# Nanobody variants against an autophagy-related protein

How does a binder grip a surface where charged and oily side chains lie side by side? Our target, an autophagy-related protein from Pentapetalae, presents a helix that mixes carboxylates with nonpolar groups, next to loops bearing charges of both signs. Covering the nonpolar groups is generally favorable, but stripping water from the neighboring charges has a cost that a binder must repay.

Every structure and binding change here is a computational prediction, not an experimental observation.

The target sequence is: MGKAKSFKDEFTFEQRLDEATDMLAKYPDRVPVIAEKYSRTDLPVLEKKKFLVPKDMSVGHFIHILSGRLRLAPGKALFVFVKDTLPQTSCLLNSVYETYKDEDGFLYMCYSSEKTFGGVATVL

The starting nanobody is: QLQLVESGGGLVQAGGSLRLSCTASGSTYAMGWFRQGPGKEREFVAWIGTVTGGIYYADSVKGRFTISRDNAKNTLYLQMNSLKSEDTAVYYCAATPPTPLAPRVWGKGTRVTVSS

Structure prediction before any mutation:
Amino acid sequence: MGKAKSFKDEFTFEQRLDEATDMLAKYPDRVPVIAEKYSRTDLPVLEKKKFLVPKDMSVGHFIHILSGRLRLAPGKALFVFVKDTLPQTSCLLNSVYETYKDEDGFLYMCYSSEKTFGGVATVL
Amino acid sequence: QLQLVESGGGLVQAGGSLRLSCTASGSTYAMGWFRQGPGKEREFVAWIGTVTGGIYYADSVKGRFTISRDNAKNTLYLQMNSLKSEDTAVYYCAATPPTPLAPRVWGKGTRVTVSS
């Protein structure tokens, strides 16, 4: 099975910046999100990986939406990582976006069936 | 071929203002500004989107810089207010030609130096 290209591999920085800029202007109450599969998970690949997510949606609500889009069975685990961090499910997408957005204007998320995603944060 | 010519750079005191211009030799879709400070990687500053004309700023300049565009003159502007020493850089205009998927074109840059 061949590997799907990541969004950053498919598009240049300027192409991603231009798209995010237009999305933010057109939908001021939403944030642009790229959700991509962790390469080693048993979860399916999302057909569409670009999302416009309401700023006031919780991470937990977004995970629920992704579970539906992935057609996961009830009780199947789904975790969403931002960089090396598992955001709290009570956090609003806008808070995650402002903290972790890429320079290109997109928030990048990685989804997995496992809670451990390489580089789990070190407790100091 | 599309060419971009920046102007308006110079020496300015911290807290001061400066206006950069970039004139394109032909039609452009998206346009924006990048900068490269001494010993630093090039970084994004401001962008005007292709479809909506919406505007996006890097967090470091938001509220201080204003990007604008005069399509009749094929000219992009960057109004820089409340300048800080960390704004010292060569500022580059970037644009995409109207051809789909065409590579971006860069100007040669204009130097801005902010003294304390």

Numbering runs sequentially along each chain and follows no antibody scheme. We compare each variant with the current lead, the best design so far. At the start, binder residues F34, F44, W47 and Y56 lie along the target helix, while the binder's second binding loop, CDR2, hydrogen-bonds to target D18 and D22.

1. We begin in CDR2 with G53T, at a glycine that only grazes target D22. The mutation is predicted to be deleterious. No reliable binding pose emerges, so we have no new contacts to inspect. Glycine allows backbone turns that a branched threonine resists, and the loop may need that freedom.

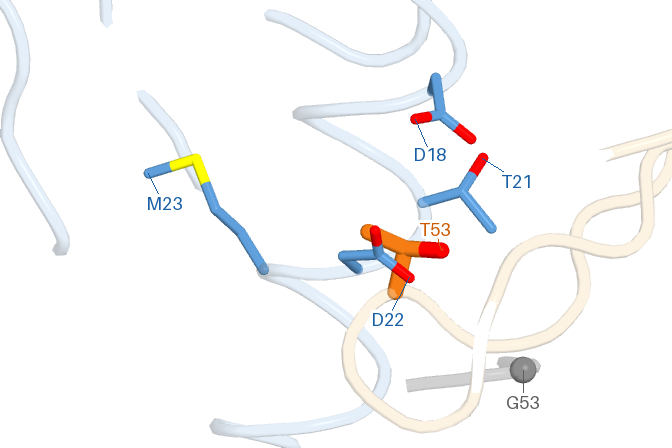
G53T is overlaid on the earlier pose near target D18, T21 and D22, with the old side chain gray, the new orange and target residues blue. Here and below, any dashes link polar atoms that lie close in one sampled model; the description keeps to bonds found in a majority of the models.

2. W47Y changes the tryptophan at the foot of CDR2, which rests against target E14, L17, D18 and T21 and hydrogen-bonds to D18. Tyrosine is predicted to be deleterious here, and its placement is uncertain. Although it is also an aromatic hydrogen-bond donor, its single ring probably cannot cover the same stretch of helix.

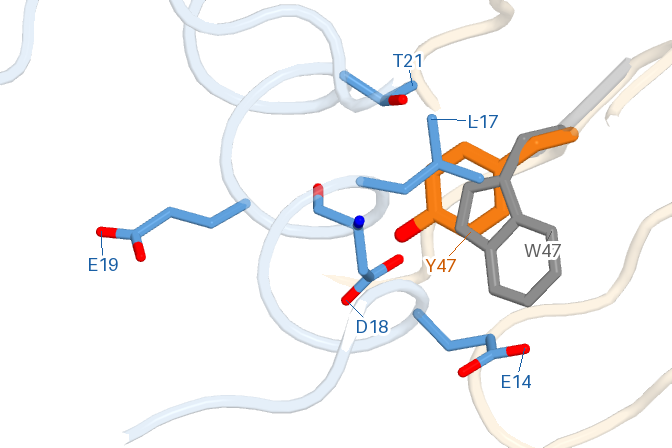
W47Y is overlaid on the earlier pose beside target E14, L17, D18 and T21.

3. W47Y/V51K/T52S alters that helix-facing tryptophan along with two CDR2 residues. Both hydrogen-bond to target D22 through their backbones, and T52 also uses its side chain. The predicted effect is deleterious, with no dependable pose. A lysine could in principle pair with the aspartate, but the added mutations do not rescue the tyrosine variant.

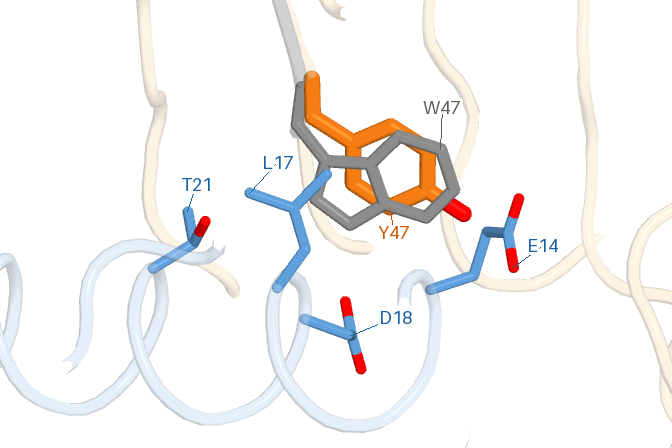
W47Y from this combination is overlaid on the earlier pose near target E14, L17, D18 and T21.

4. In A30N/I48Y/Y56F, the original alanine in CDR1 and isoleucine in CDR2 just brush target D18, while the tyrosine beyond CDR2 lies against target L17, T21, L24 and G105. This set is predicted to be deleterious, and the complex is poorly defined. Added bulk or the missing hydroxyl could be responsible; we cannot separate them.

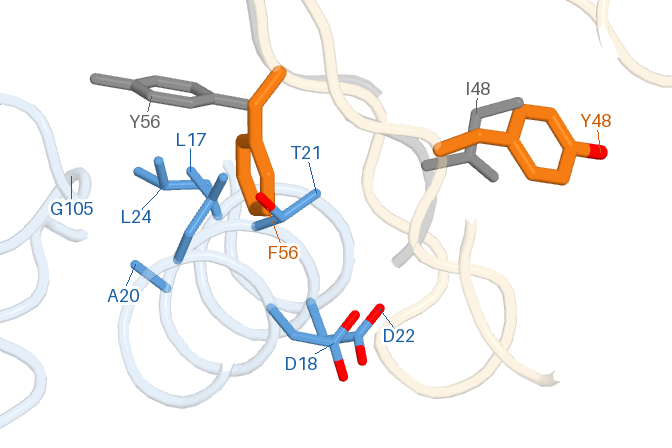
Y56F and I48Y are overlaid on the earlier pose near target L17, D18, T21 and L24.

5. Y29K/T96R/L101R places one positive charge in CDR1 and two in CDR3, at positions with no steady target contact. The combination is predicted to be beneficial and becomes the current lead. Binder K29 rests on target T21 and forms a salt bridge with D22. Binder R96 bridges to both D18 and D22, also packing against D18 and hydrogen-bonding to its backbone, whereas binder R101 hardly reaches D22. Charge complementarity is the likely reason, though no single mutation can claim it. The pose also shifts: binder R42 pairs with target E14, binder T52 meets target L24, and binder W47 leaves target E14 and moves its hydrogen bond from D18 to T21.

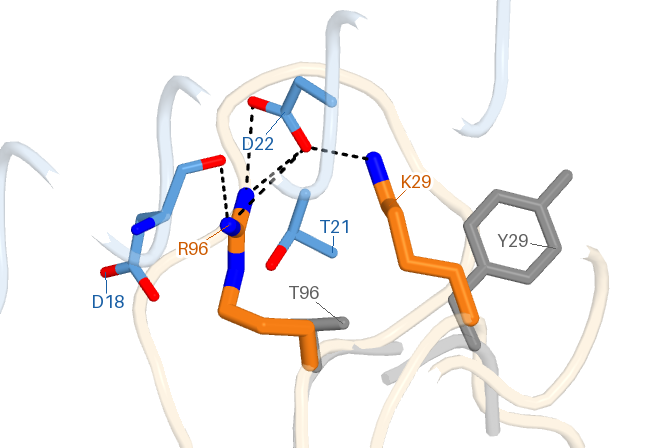
T96R and Y29K appear with target D18, T21 and D22, the old binder overlaid on the new pose.

6. With those three charges carried forward, consider A30H/W47Y/T52P. In the current lead, A30 skims target T21, W47 touches target L17 and hydrogen-bonds to T21, and T52 contacts target L24. The variant is predicted to be strongly deleterious and cannot be placed with confidence. Besides losing the tryptophan, it may suffer from crowding by histidine or from proline's restricted backbone.

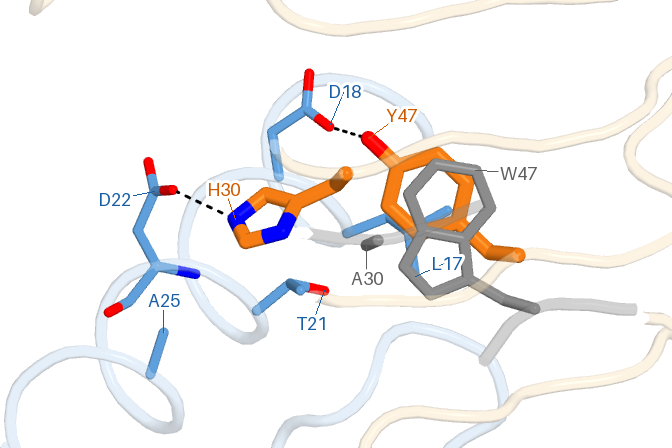
W47Y and A30H are shown with target L17, D18, T21 and D22.

7. W47L alone replaces the ring that covers target L17 and bonds to T21. This is predicted to be strongly deleterious, leaving no trustworthy pose. Leucine is nonpolar but has neither a flat face nor a side-chain donor, which suggests that hydrophobicity alone is insufficient here.

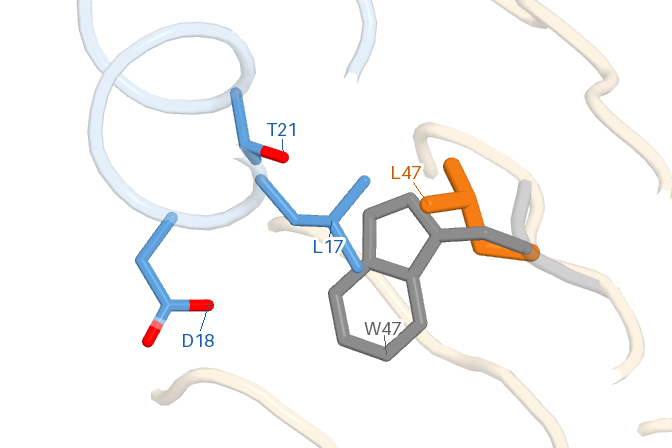
W47L is overlaid on the earlier pose beside target L17, D18 and T21.

8. W47Y/V51K/T52S now comes in the shifted pose, where the tryptophan meets target L17 and T21, the valine has no lasting partner, and the threonine touches target L24. The trio is predicted to be deleterious in this setting too. Its geometry is unresolved, but the missing tryptophan is a reasonable suspect.

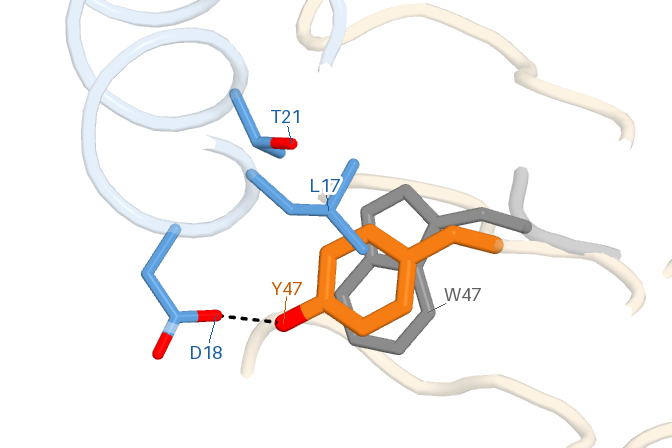
W47Y from this trio appears with target L17, D18 and T21.

9. Y56N shortens a side chain that now hydrogen-bonds to target Y97 and leans on target loop residues K101 and G105. It is predicted to be strongly beneficial, and N56 joins the current lead. The asparagine trades those contacts for a hydrogen bond to target K101. A compact amide may suit this polar loop, although the contacts alone do not explain so large a gain.

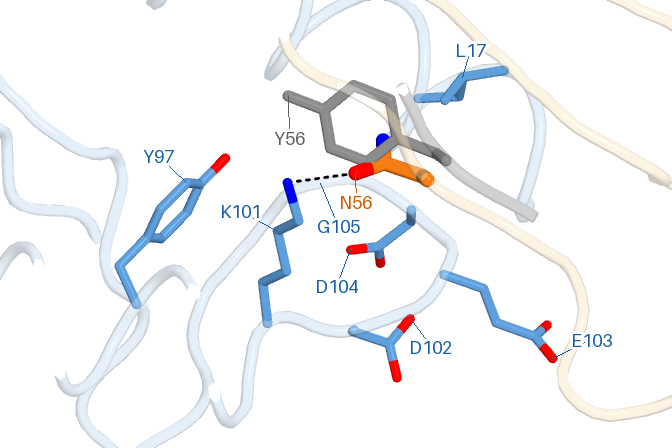
Y56N is shown with target Y97, K101, E103 and G105.

10. W47S/R96K/P100G changes the tryptophan on target L17 and T21, the arginine bridging target D18 and D22, and a CDR3 proline without a regular partner. Together they are predicted to be strongly deleterious. Serine makes no steady contact, lysine touches D18 but bridges only to D22, and glycine grazes D22. Binder K29 gains target A25, but binder F34 and R104 lose packing against target E14, as does binder F44 against target E103. The interface appears to loosen as its central side chains shrink.

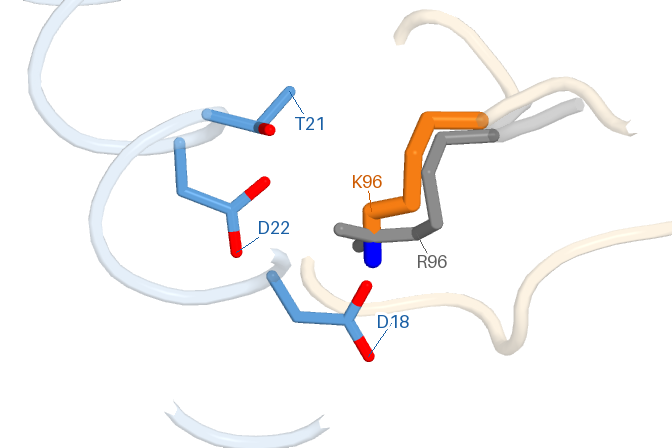
R96K is shown with target D18, T21 and D22.

11. A30N, on its own, changes the CDR1 alanine that lightly touches target T21. The prediction is strongly deleterious, with no convincing pose. A faint contact need not mean spare room: this position may fit a methyl group but not a larger, polar amide.

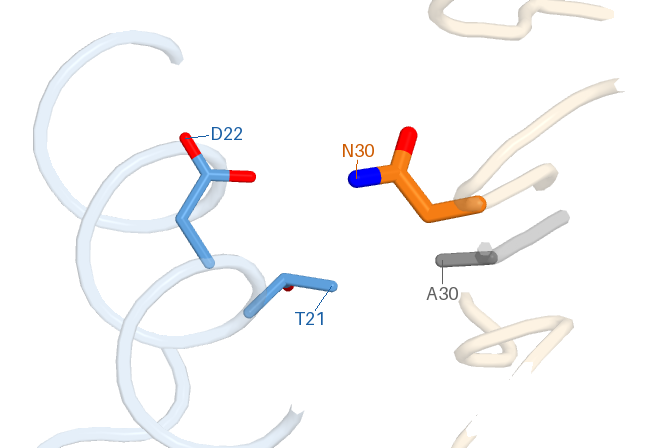
A30N appears beside target T21 and D22.

12. We next take W47Y alone in the current lead, where the tryptophan engages target L17 and T21. It is predicted to be strongly deleterious, and no clear binding mode remains. Tyrosine holds its donor in a different place, so it plausibly cannot match tryptophan's packing and hydrogen bond at once.

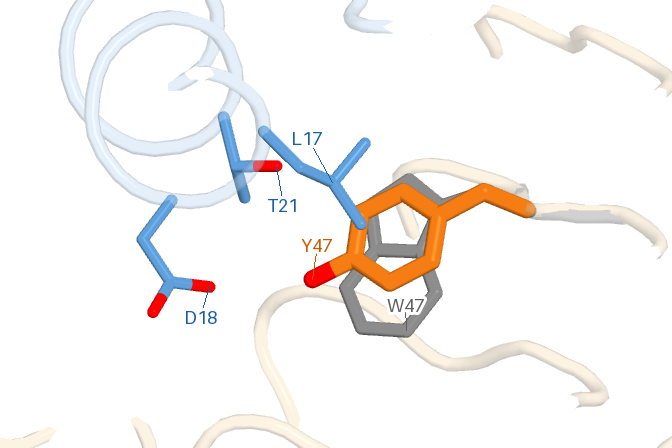
W47Y is overlaid on the earlier pose near target L17, D18 and T21.

13. A30L/I55Y/R96Y replaces the alanine near target T21, an isoleucine whose backbone bonds to target K101, and the arginine paired with target D18 and D22. This variant is predicted to be strongly deleterious, and its contacts cannot be assigned reliably. Neutral tyrosine cannot supply the arginine's salt bridges, and leucine may crowd position 30, but the individual effects are unknown.

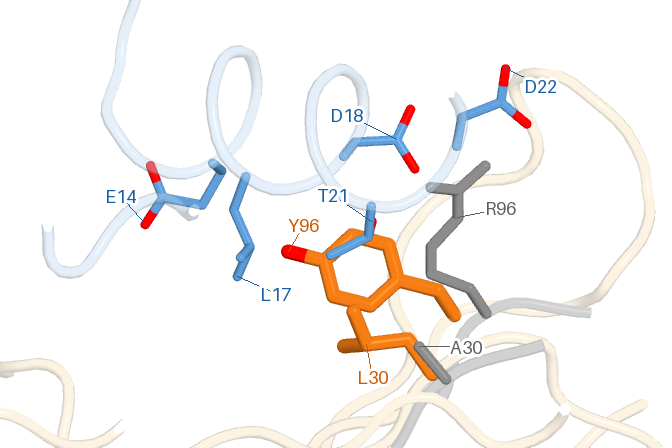
R96Y and A30L are shown with target D18, T21 and D22.

14. W47E/N56Q/P100R involves the tryptophan against target L17 and T21, the asparagine bonded to target K101, and the noncontacting proline. The result is predicted to be strongly deleterious, without a credible pose. Putting a carboxylate in place of a broad ring beside an acidic helix seems costly, though the other mutations may contribute.

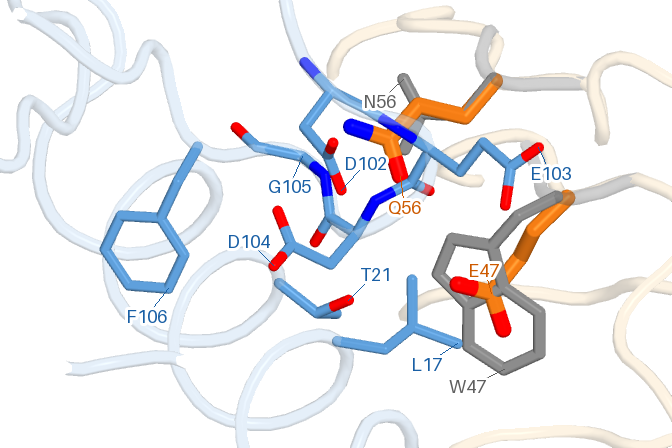
N56Q and W47E are overlaid on the earlier pose near target L17, T21, E103 and G105.

15. I55T/N56Y/R96K changes both residues that hydrogen-bond to target K101, plus the arginine on target D18 and D22. The net effect is predicted to be neutral, so the current lead stays. Binder T55 keeps the backbone bond, and Y56 regains target Y97, K101 and G105. Binder K96 lies against target D18 and T21 without salt bridges, while binder K29 picks up target A25. Gains and losses may cancel, but the contacts do not reveal what offsets giving up the asparagine.

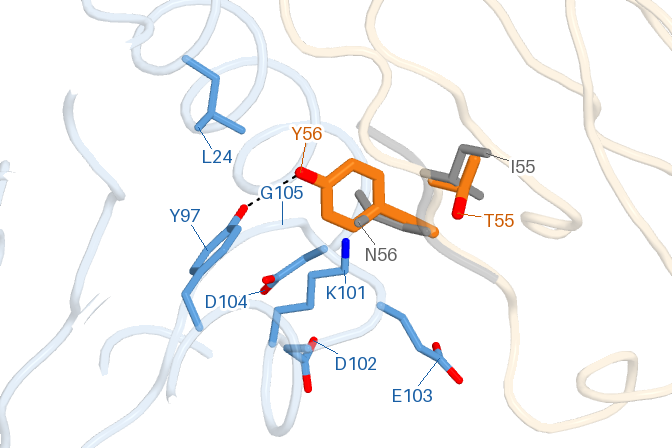
N56Y and I55T appear with target Y97, K101 and G105.

16. In G49I/N56Y/P100T, neither the CDR2 glycine nor the CDR3 proline has a steady partner beforehand, while the asparagine bonds to target K101. The variant is predicted to be beneficial, and all three mutations pass into the current lead. Binder I49 settles against target L24, Y56 returns to target Y97, K101 and G105, and binder T100 makes no lasting contact. Binder V51 and T52 gain target A25 and P28 respectively, and binder K29 moves from target T21 to A25. Better coverage of this nonpolar patch probably helps, although G49I is not isolated.

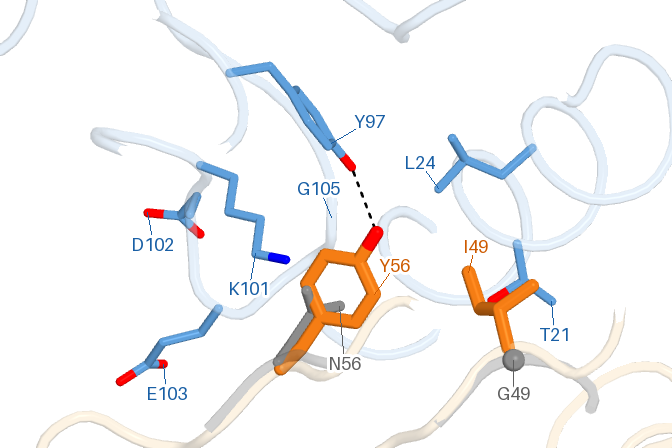
N56Y and G49I are shown with target L24, Y97, K101 and G105.

17. Y56E puts an acid in place of the ring that bonds to target Y97 and covers K101 and G105. It is predicted to be strongly deleterious. The glutamate does touch target K101 and form a salt bridge with it, and binder K29 and I49 gain target T21, but the Y97 and G105 contacts disappear. Since the small, neutral asparagine is favored earlier, ring loss alone is an unlikely explanation. Repulsion from nearby target D102 and E103 may outweigh the new pair.

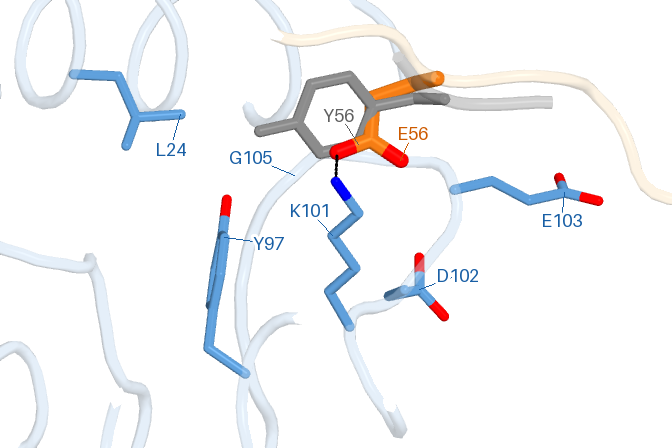
Y56E is shown with target Y97, K101, D102, E103 and G105.

18. T99S/T100P/P103S changes three CDR3 residues, none in sustained contact with the target. The set is predicted to be neutral and is not carried forward. The serines find no partner, the restored proline just brushes target D22, and binder K29 regains target T21. These side chains seem peripheral, which hints that P100T contributes little in variant 16.

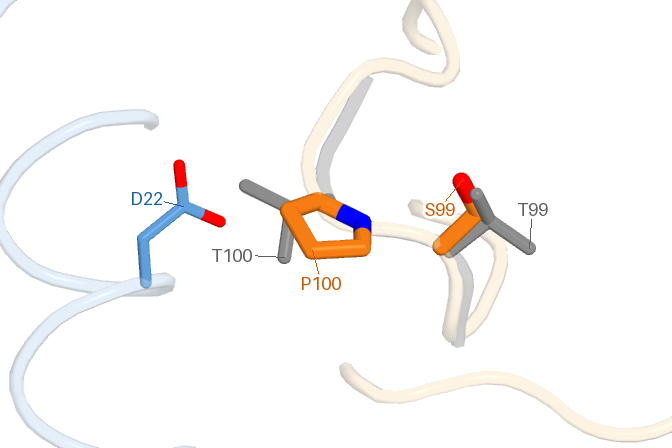
T100P and T99S appear with target D22.

19. I49F/V51L/Y56R alters the isoleucine on target L24, the valine on target A25 and P28, and the tyrosine at target Y97, K101 and G105. The combination is predicted to be strongly deleterious. Phenylalanine reaches target T21 and L24, but leucine loses the valine's contacts. Arginine keeps the Y97 bond while pressing its positive charge close to target K101. Binder T52 also releases target P28, binder I55 loses its backbone bond, and binder D59 stops packing against target E103. Charge repulsion and a poorer CDR2 fit are both plausible causes.

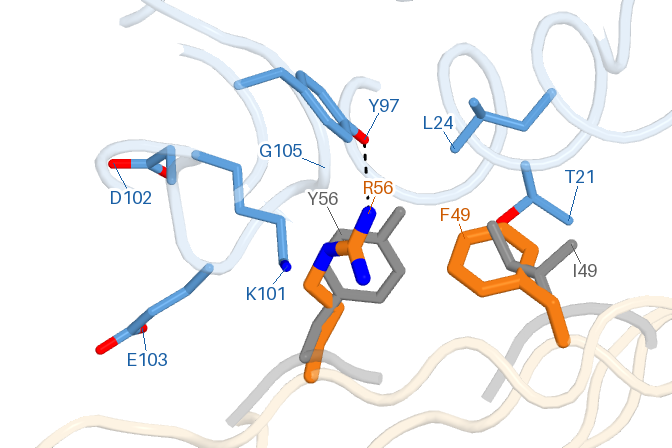
Y56R and I49F are shown with target T21, L24, Y97 and K101.

The best design overall is variant 16, which carries Y29K/G49I/T96R/P100T/L101R, with position 56 back at its original tyrosine. Relative to the start, this set is predicted to be strongly beneficial, and its interface is modelled with confidence.

Its sequence is: QLQLVESGGGLVQAGGSLRLSCTASGSTKAMGWFRQGPGKEREFVAWIITVTGGIYYADSVKGRFTISRDNAKNTLYLQMNSLKSEDTAVYYCAARPPTTRAPRVWGKGTRVTVSS

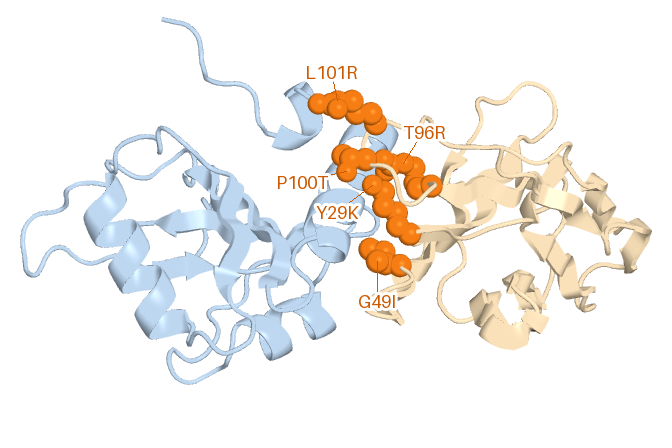
The whole final complex shows the target in pale blue, the binder in pale orange and the side chains that differ from the start as orange spheres.

So what does this target want from a binder? Along its acidic helix, the predictions favor long, positive side chains: binder K29 and R96 at target D22, binder R96 and R104 at target D18, and binder R42 and R104 at target E14. Arginine at 96 bridges both aspartates, although lysine is tolerated in one combination. Amid these charges, the predictions most consistently favor binder W47, covering target L17 and bonding to T21, with binder F34 and F44 packing nearby. Every variant that replaces the tryptophan fares worse.

At the patch formed by target L24, A25 and P28, the favored design offers the modest, branched side chains I49, V51 and T52. Facing the mixed charges of the target loop, it uses a backbone hydrogen bond from binder position 55 and an uncharged hydrogen-bonding side chain at 56. That side chain is tyrosine in the best design; asparagine is strongly preferred in an earlier background but is untested alongside I49.

The predictions argue against either charge at binder position 56, against enlarging binder A30 and, in the starting pose, against threonine in place of binder G53. More tentatively, they disfavor extra bulk at binder I49 and V51 together. They favor positive charge where it meets the helix's carboxylates, with close-fitting, neutral side chains on the nonpolar patches and beside target K101.